The target is a Nostocales response regulator with a CheY-like receiver domain and a winged-helix DNA-binding domain (the sequence may cover just one domain).

Target: MKILLIEPELSELSDKNNFFQWLENNGFTVSVAENTSAAIYKAKSELPDLIICNIVEVELDNYYLPKALCEFPTTAIIPLIFAIDKMTQANIRKTMEMGADDCISQSCTEKELLNAIAIRLDRLAFIRQWCTIQASENRFG

Starting nanobody, numbered sequentially: QVQLVESGGGLVQVGGSLRLSCVVSGSVFFIMSVGWYRQAPGKRREMVADIYRVGGALYAGSVKGRFTISRDNAKKTSYLQMNNVKPEDTGVYYCRLLFSTEYWGQGTQVTVSS

Predicted starting complex, target first:
């Protein structure tokens, strides 16, 4: 299982949360990108199973990542979780409207992070299996 | 890093019951989406049942109503309860993690005799 973790201010955010360490300790292979351009490149080249983006501020520039991922089928299907600092109703709505599949707190617990990942990966596995069944004339009708 | 071990296979009479177990271990255990697949001689490996953390279970049409997939998180184990077995249920049964790349167990043989 491979996760792309986006840390726009890597040294500052690594002091504030333990996402990288928690993911590695739970058996994920973690690739790190320090900005949106690097993230898009790594998403296309590495095809991670899930993307987590730490957002310093909810701004217009944050719309670029979901939009760019959706321009290619191979990256459009990858679940995208945004981690934000201030979990206000307005910030959650903005984040989800940008095209995120989930929105979590940067100060969440290890269990909360891992549950969010599991739910998104589980949803994708179900969709893929169902699509395989619908597409196959020879396996399930 | 991830290991899946199937057990519970063997000889069972037509109309009988058998319960298969799949023990999952390793660093990604809490991701509990497990699938059961089977392969009869001369046939492709086919899906039997999946259990999803959020979506419940999905069954192949040939086993729906006869087989039940379940999970015990405390034991890190998935079960496949096979009831009213038929000769066509004969084969090697494998479990896998649905999201990992090709992590399969070694398989357990189920033979349905008349």
């Amino acid at each position: 299982m491979k996760i792309l973790l986006i840390e726009p201010e890597l040294s500052e955010l690594s002091d504030k949360n333990n996402f990288f360490q928690w993911l590695e300790n739970n058996g994920f292979t973690v690739s790190v990108a320090e900005n949106t351009s690097a993230a898009i490149y790594k998403a296309k080249s590495e095809l991670p199973d899930l993307i987590i983006c730490n957002i310093v501020e909810v701004e217009l520039d944050n719309y670029y990542l979901p939009k760019a991922l959706c321009e290619f089928p191979t990256t459009a299907i990858i679940p995208l979780i945004f981690a934000i600092d201030k979990m206000t109703q307005a910030n959650i709505r903005k984040t989800m409207e940008m095209g995120a599949d989930d929105c979590i707190s940067q100060s969440c617990t290890e269990k909360e992070l891992l549950n969010a990942i599991a739910i998104r990966l589980d949803r994708l596995a179900f969709i893929r299996q169902w699509c395989t069944i619908q597409a196959s004339e020879n396996r399930f009708g | 890093q991830v290991q899946l071990v199937e057990s519970g296979g063997g000889l069972v009479q037509v109309g009988g019951s058998l319960r298969l177990s799949c023990v999952v271990s390793g660093s990604v255990f809490f991701i509990m989406s497990v699938g059961w697949y089977r392969q009869a001689p001369g046939k492709r490996r086919e899906m039997v049942a999946d259990i999803y953390r959020v979506g419940g279970a999905l069954y192949a049409g040939s086993v729906k109503g006869r087989f039940t997939i379940s999970r015990d998180n405390a034991k890190k184990t998935s079960y496949l309860q096979m009831n009213n077995v038929k000769p066509e249920d004969t084969g090697v049964y494998y479990c896998r993690l649905l999201f990992s790349t090709e992590y399969w167990g070694q398989g357990t043989q189920v033979t349905v005799s008349s």

All structures and outcomes here come from model predictions, not from experiments.

The first step changed serine 27 to glutamate and isoleucine 31 to valine in the binder's CDR1, and predicted binding was weaker than for the starting template. Ser27 had only grazed the target's Asn25 and Asn26, while Ile31 had packed against target Phe28. The variant could not be placed confidently, so the added charge and the shorter hydrophobic side chain both remained suspects. The template stayed as it was.

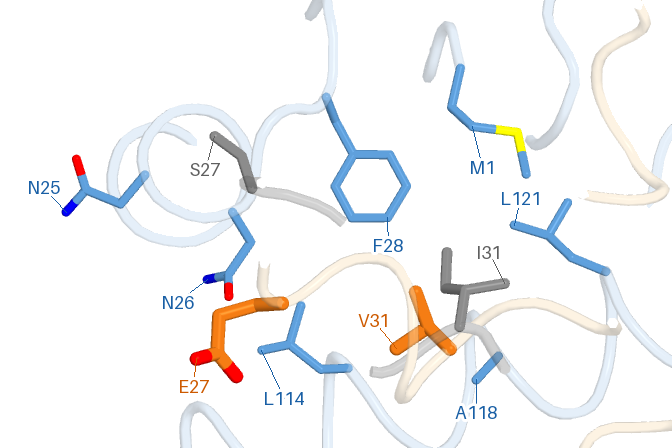
Serine 27 to glutamate and isoleucine 31 to valine near target Asn26 and Phe28, overlaid on the earlier pose, with old side chains gray, new ones orange and target residues blue. In every panel, a dashed line is a polar contact in that particular model; the text follows the consensus of the predictions, so the two can differ.

When phenylalanine 99 in CDR3 was changed to glycine, predicted binding went down. The ring had rested on the target's Met1, Leu121, Leu124 and Ala125, and no reliable pose emerged without it. This template apparently depended on that hydrophobic contact, and the mutation was dropped.

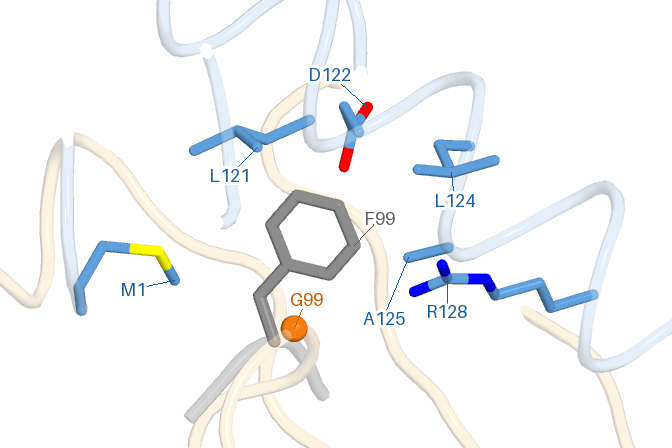
Phenylalanine 99 to glycine beside target Met1, Leu121, Leu124 and Ala125.

Think of the next mutation, tyrosine 52 to glycine in CDR2, as a large downgrade to predicted binding. Tyr52 had lain against Asp122, Ala125 and Phe126 on a target helix. The variant had no dependable pose, probably because glycine left that surface uncovered, and it was discarded.

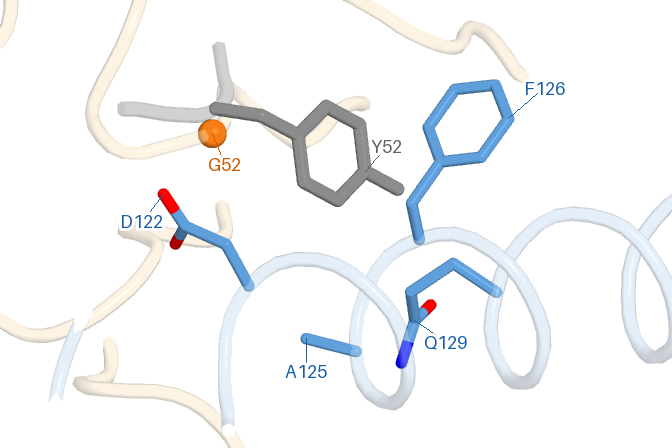
Tyrosine 52 to glycine beside target Asp122, Ala125 and Phe126.

With phenylalanine 30 to leucine in CDR1 and leucine 58 to proline in CDR2, the binder was predicted to bind far less avidly. Phe30 had contacted the target's Asn26, Phe28 and Leu114, and Leu58 its Gln129, Trp130 and Ile133. No trustworthy pose remained. Leucine offers less surface than phenylalanine and proline can distort a backbone, so either could have been responsible. Neither was kept.

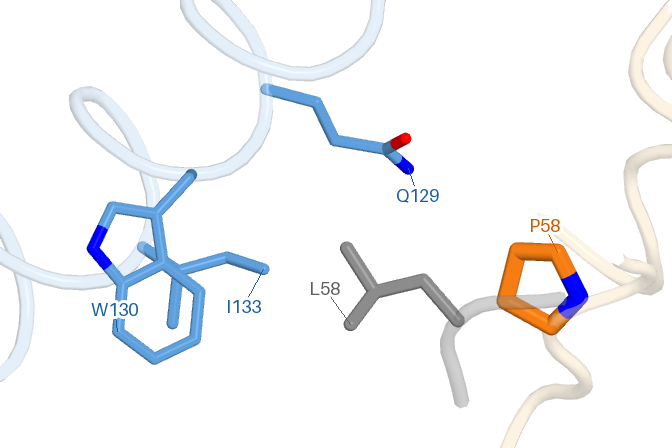
Leucine 58 to proline beside target Gln129, Trp130 and Ile133.

Changing isoleucine 31 to glycine together with tyrosine 52 to alanine sent predicted binding sharply down. This removed both the side chain touching target Phe28 and the ring lying over target Ala125 and Phe126, and left the pose uncertain. Losing the ring might have been enough, given the earlier glycine result, but this step could not separate the two. The template was unchanged.

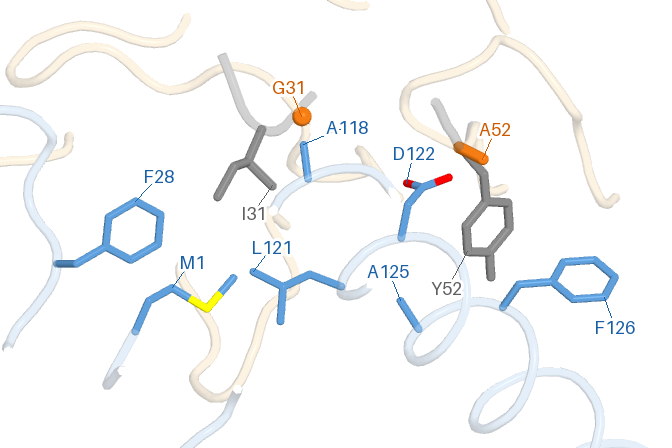
Isoleucine 31 to glycine and tyrosine 52 to alanine near target Phe28, Ala125 and Phe126, overlaid on the earlier pose.

Serine 27 to asparagine, made alone, was a downgrade to predicted binding. The serine's faint contact with target Asn25 and Asn26 hardly explained why the variant lacked a convincing pose. Perhaps the loop preferred a small residue here, which would also fit the glutamate variant. Serine stayed.

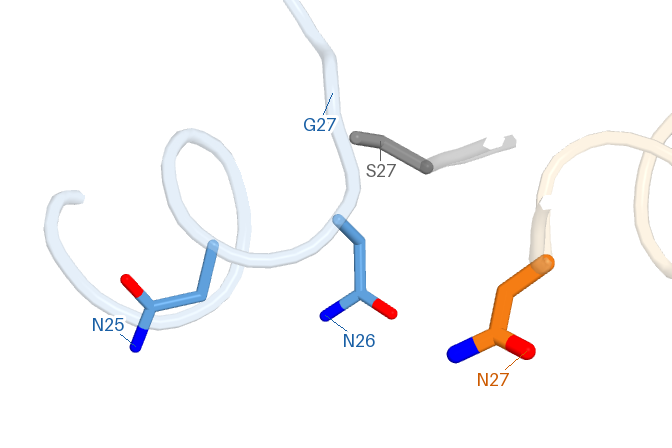
Serine 27 to asparagine near target Asn25, Asn26 and Gly27, overlaid on the earlier pose.

With tyrosine 52 to arginine, the binder was expected to bind much less avidly. Arginine might in principle pair with target Asp122, but no credible pose was found. A flexible, charged chain seemed a poor substitute for a flat ring against target Ala125 and Phe126, so size alone was not enough. The mutation was set aside.

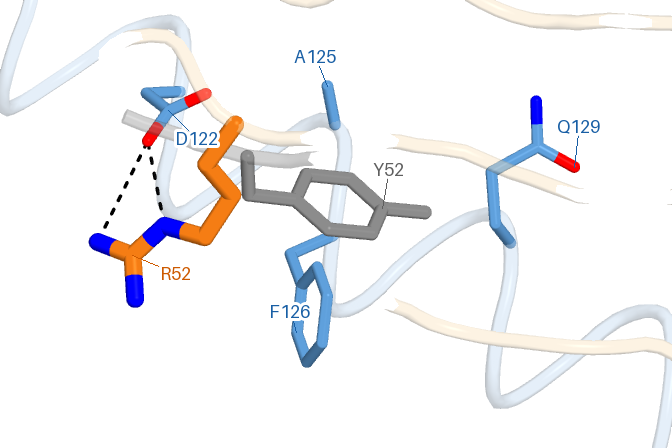
Tyrosine 52 to arginine beside target Asp122, Ala125 and Phe126.

When glycine 55 in CDR2 was changed to valine, predicted binding went up. Glycine had made no consistent contact, whereas valine packed against target Phe126, plausibly covering more of that hydrophobic ring. Elsewhere, binder Phe30 picked up target Lys111 and binder Ile31 lost target Phe28. This variant became the template.

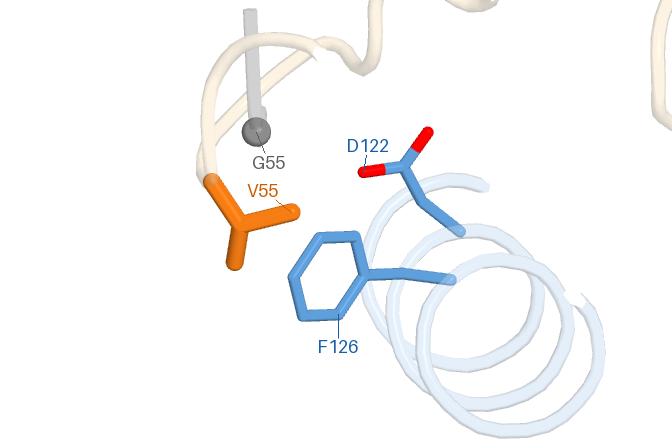
Glycine 55 to valine beside target Asp122 and Phe126.

Serine 33 to threonine, at the end of CDR1, was roughly neutral for predicted binding. The serine had hydrogen-bonded to target Asp122, which threonine only brushed. Binder Phe30 also lost target Lys111, and binder Ile31 lost target Ala118. Those contacts seemed dispensable here, but with no gain the template kept its serine.

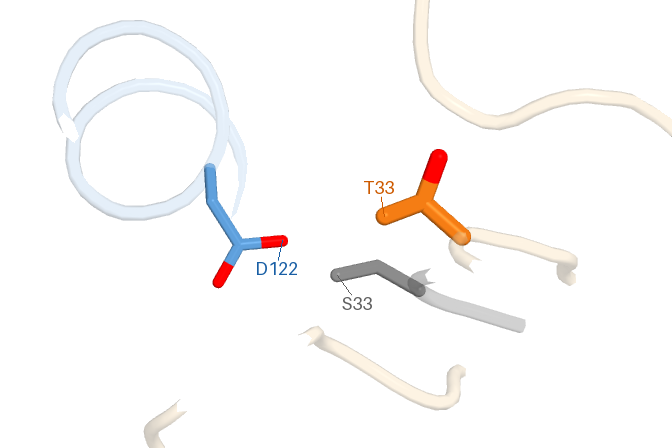
Serine 33 to threonine beside target Asp122.

With aspartate 50 to leucine in CDR2, the modelled binder held the target far less avidly. Asp50 had hydrogen-bonded to target Gln129, which a leucine side chain cannot do, and the variant had no well-defined pose. The glutamine's amide probably needed a polar partner at this spot, and the aspartate was retained.

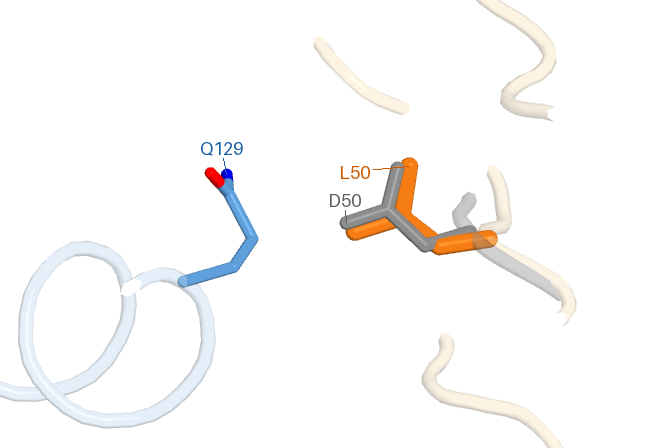
Aspartate 50 to leucine beside target Gln129.

Changing valine 28 to leucine in CDR1 raised predicted binding. Valine had no stable contact, but the longer leucine reached Phe28 in a target loop, and the pose shifted. Binder Ser27 gained a hydrogen bond to the backbone of target Asn26, Ile31 regained target Phe28, and Met32 met target Met1. Binder Phe30 let go of target Lys111, and Leu58 of target Trp130. Better hydrophobic packing around the target's Phe28 likely outweighed those losses, and this became the template.

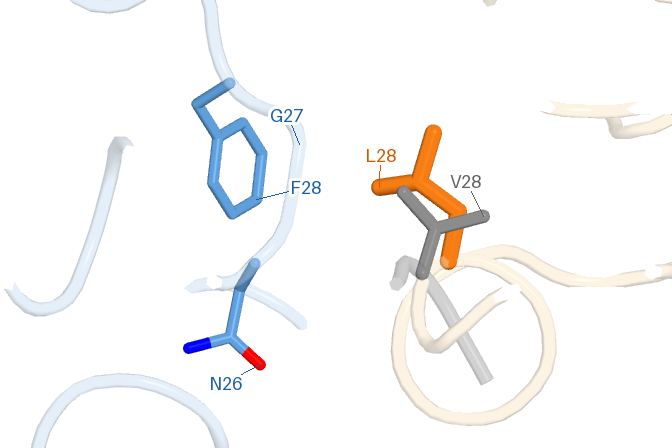
Valine 28 to leucine near target Asn26, Gly27 and Phe28, with the old binder overlaid on the new pose.

The next step paired tyrosine 52 to phenylalanine with phenylalanine 99 to glycine, an upgrade to predicted binding. Phe52 kept the tyrosine's contacts with target Asp122, Ala125 and Phe126 and added Gln129, suggesting that the ring mattered more than the hydroxyl. Phe99 had been touching target Met1, Asp49, Leu121, Leu124 and Ala125, while Gly99 merely skimmed the first two. Binder Asp50 gained packing against target Gln129 as Met47 lost it, and Ser27 traded its bond to the backbone of target Asn26 for packing on that residue.

Gly99 had hurt the starting design, so its effect apparently depended on context, perhaps the added contacts or the shifted pose. Neither mutation could be credited alone, and both entered the template.

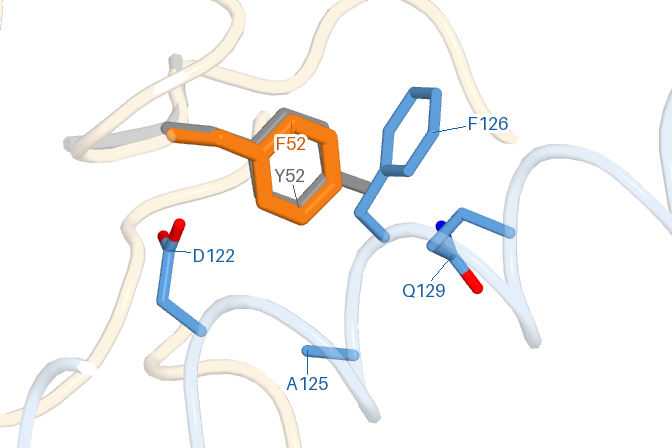
Tyrosine 52 to phenylalanine beside target Asp122, Ala125, Phe126 and Gln129.

With arginine 53 to alanine in CDR2 and serine 100 to glycine in CDR3, the binder was predicted to bind less avidly. Ala53 kept the backbone hydrogen bond to target Asp122 but lost the arginine's packing on Ala118, Ile119 and Asp122. Ser100 had lightly touched target Met1, whereas Gly100 bonded through its backbone to target Asp49, and binder Thr101 bonded to the backbone of target Met1. The lost packing or a floppier CDR3 may have outweighed these new bonds. Both mutations were dropped.

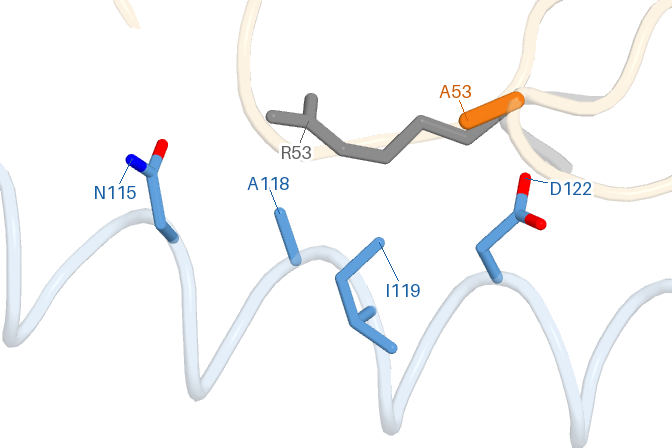
Arginine 53 to alanine beside target Ala118, Ile119 and Asp122.

When valine 54 in CDR2 was changed to lysine, predicted binding fell. The backbone hydrogen bond to target Asp122 survived, but the new positive charge formed no salt bridge with it. Binder Ser100 and Thr101 even gained hydrogen bonds to target Asp49 and the Met1 backbone, respectively, so the contacts did not explain the decline. Valine stayed.

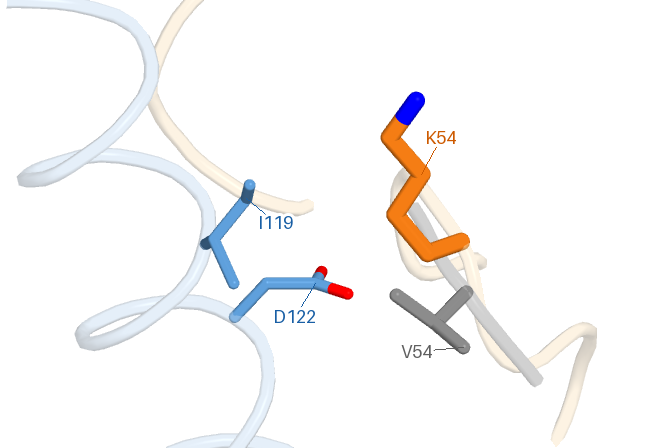
Valine 54 to lysine beside target Ile119 and Asp122.

Think of leucine 98 to phenylalanine in CDR3 as a major downgrade to predicted binding. Leucine had packed against target Gln129, while the ring sat on Ala125 instead. Binder Ser100 gained packing and a hydrogen bond with target Asp49, but Leu28 lost target Phe28, Ile31 lost target Ala118, and Tyr103 lost its bond to the backbone of target Met1. Such scattered losses suggested that the bulkier ring disturbed the overall fit, and it was not kept.

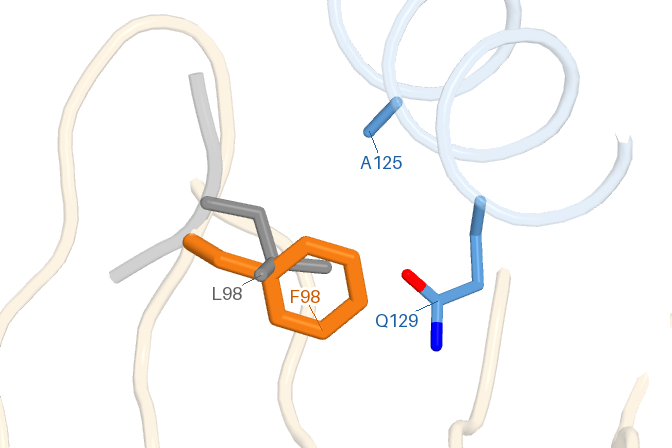
Leucine 98 to phenylalanine beside target Ala125 and Gln129.

With valine 55 to leucine and serine 100 to isoleucine, the binder was expected to bind about as before. Leu55 touched target Phe126 just as valine had. Ile100 went well beyond the serine's glancing contact with target Met1, packing on Asp49, Ile77, Ile78 and Leu124 and bonding to Asp49 through its backbone. Binder Leu28 added target Met1 and Gly27, and Met32 added target Leu121, while Ser27 lost a hydrogen bond to target Asn26. The extra contacts brought no clear benefit, so the template stood.

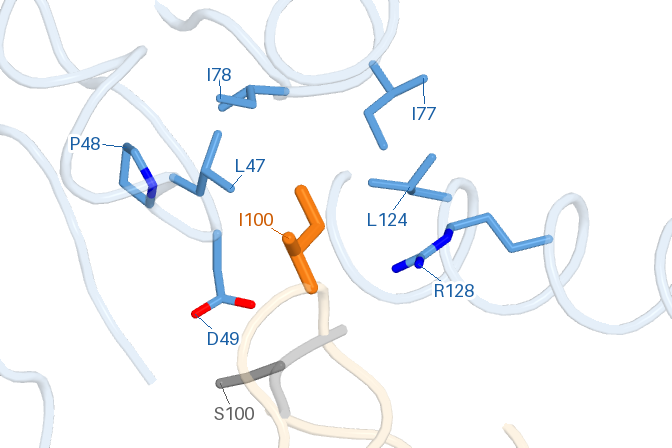
Serine 100 to isoleucine near target Asp49, Ile77, Ile78 and Leu124, with the old binder overlaid on the new pose.

The best design overall carried glycine 55 to valine, valine 28 to leucine, tyrosine 52 to phenylalanine and phenylalanine 99 to glycine. Its predicted binding was far better than the starting nanobody's, with moderate confidence in the modelled interface.

Final nanobody: QVQLVESGGGLVQVGGSLRLSCVVSGSLFFIMSVGWYRQAPGKRREMVADIFRVVGALYAGSVKGRFTISRDNAKKTSYLQMNNVKPEDTGVYYCRLLGSTEYWGQGTQVTVSS

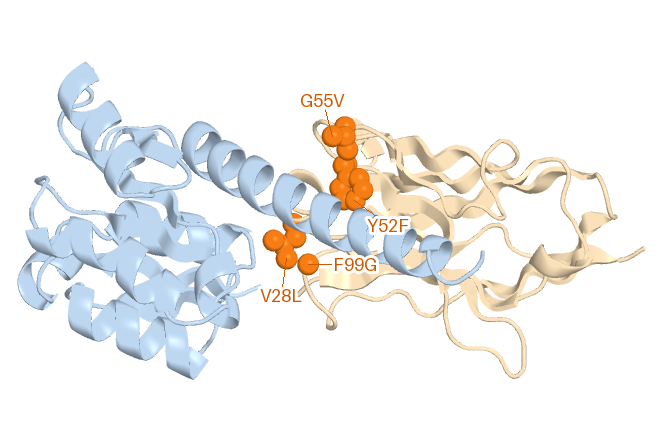
The final complex, with the target pale blue, the binder pale orange and side chains that differ from the start as orange spheres.

Against this target, the predictions favored a binder that covered the helical face from Ala118 to Ile133. On the binder, that meant an aromatic ring at 52 over target Ala125 and Phe126, an aliphatic side chain at 55 on target Phe126, and a hydrogen-bonding aspartate at 50 for target Gln129, with leucine at 98 alongside. Binder Tyr37 also bonded to that glutamine, Leu58 reached target Trp130 and Ile133, and Ser33 and the backbone at 53 and 54 held target Asp122, though not all of these were tested individually. At a second patch, the predictions favored leucine at binder position 28, joining Ile31 on the target's Phe28, with a small serine at 27.

They disfavored small or charged residues at binder position 52, leucine at 50, lysine at 54 and phenylalanine at 98. Removing the ring at 99 worked only in a later template, together with Phe52, and extra CDR3 contacts around target Asp49 never came with a clear predicted gain.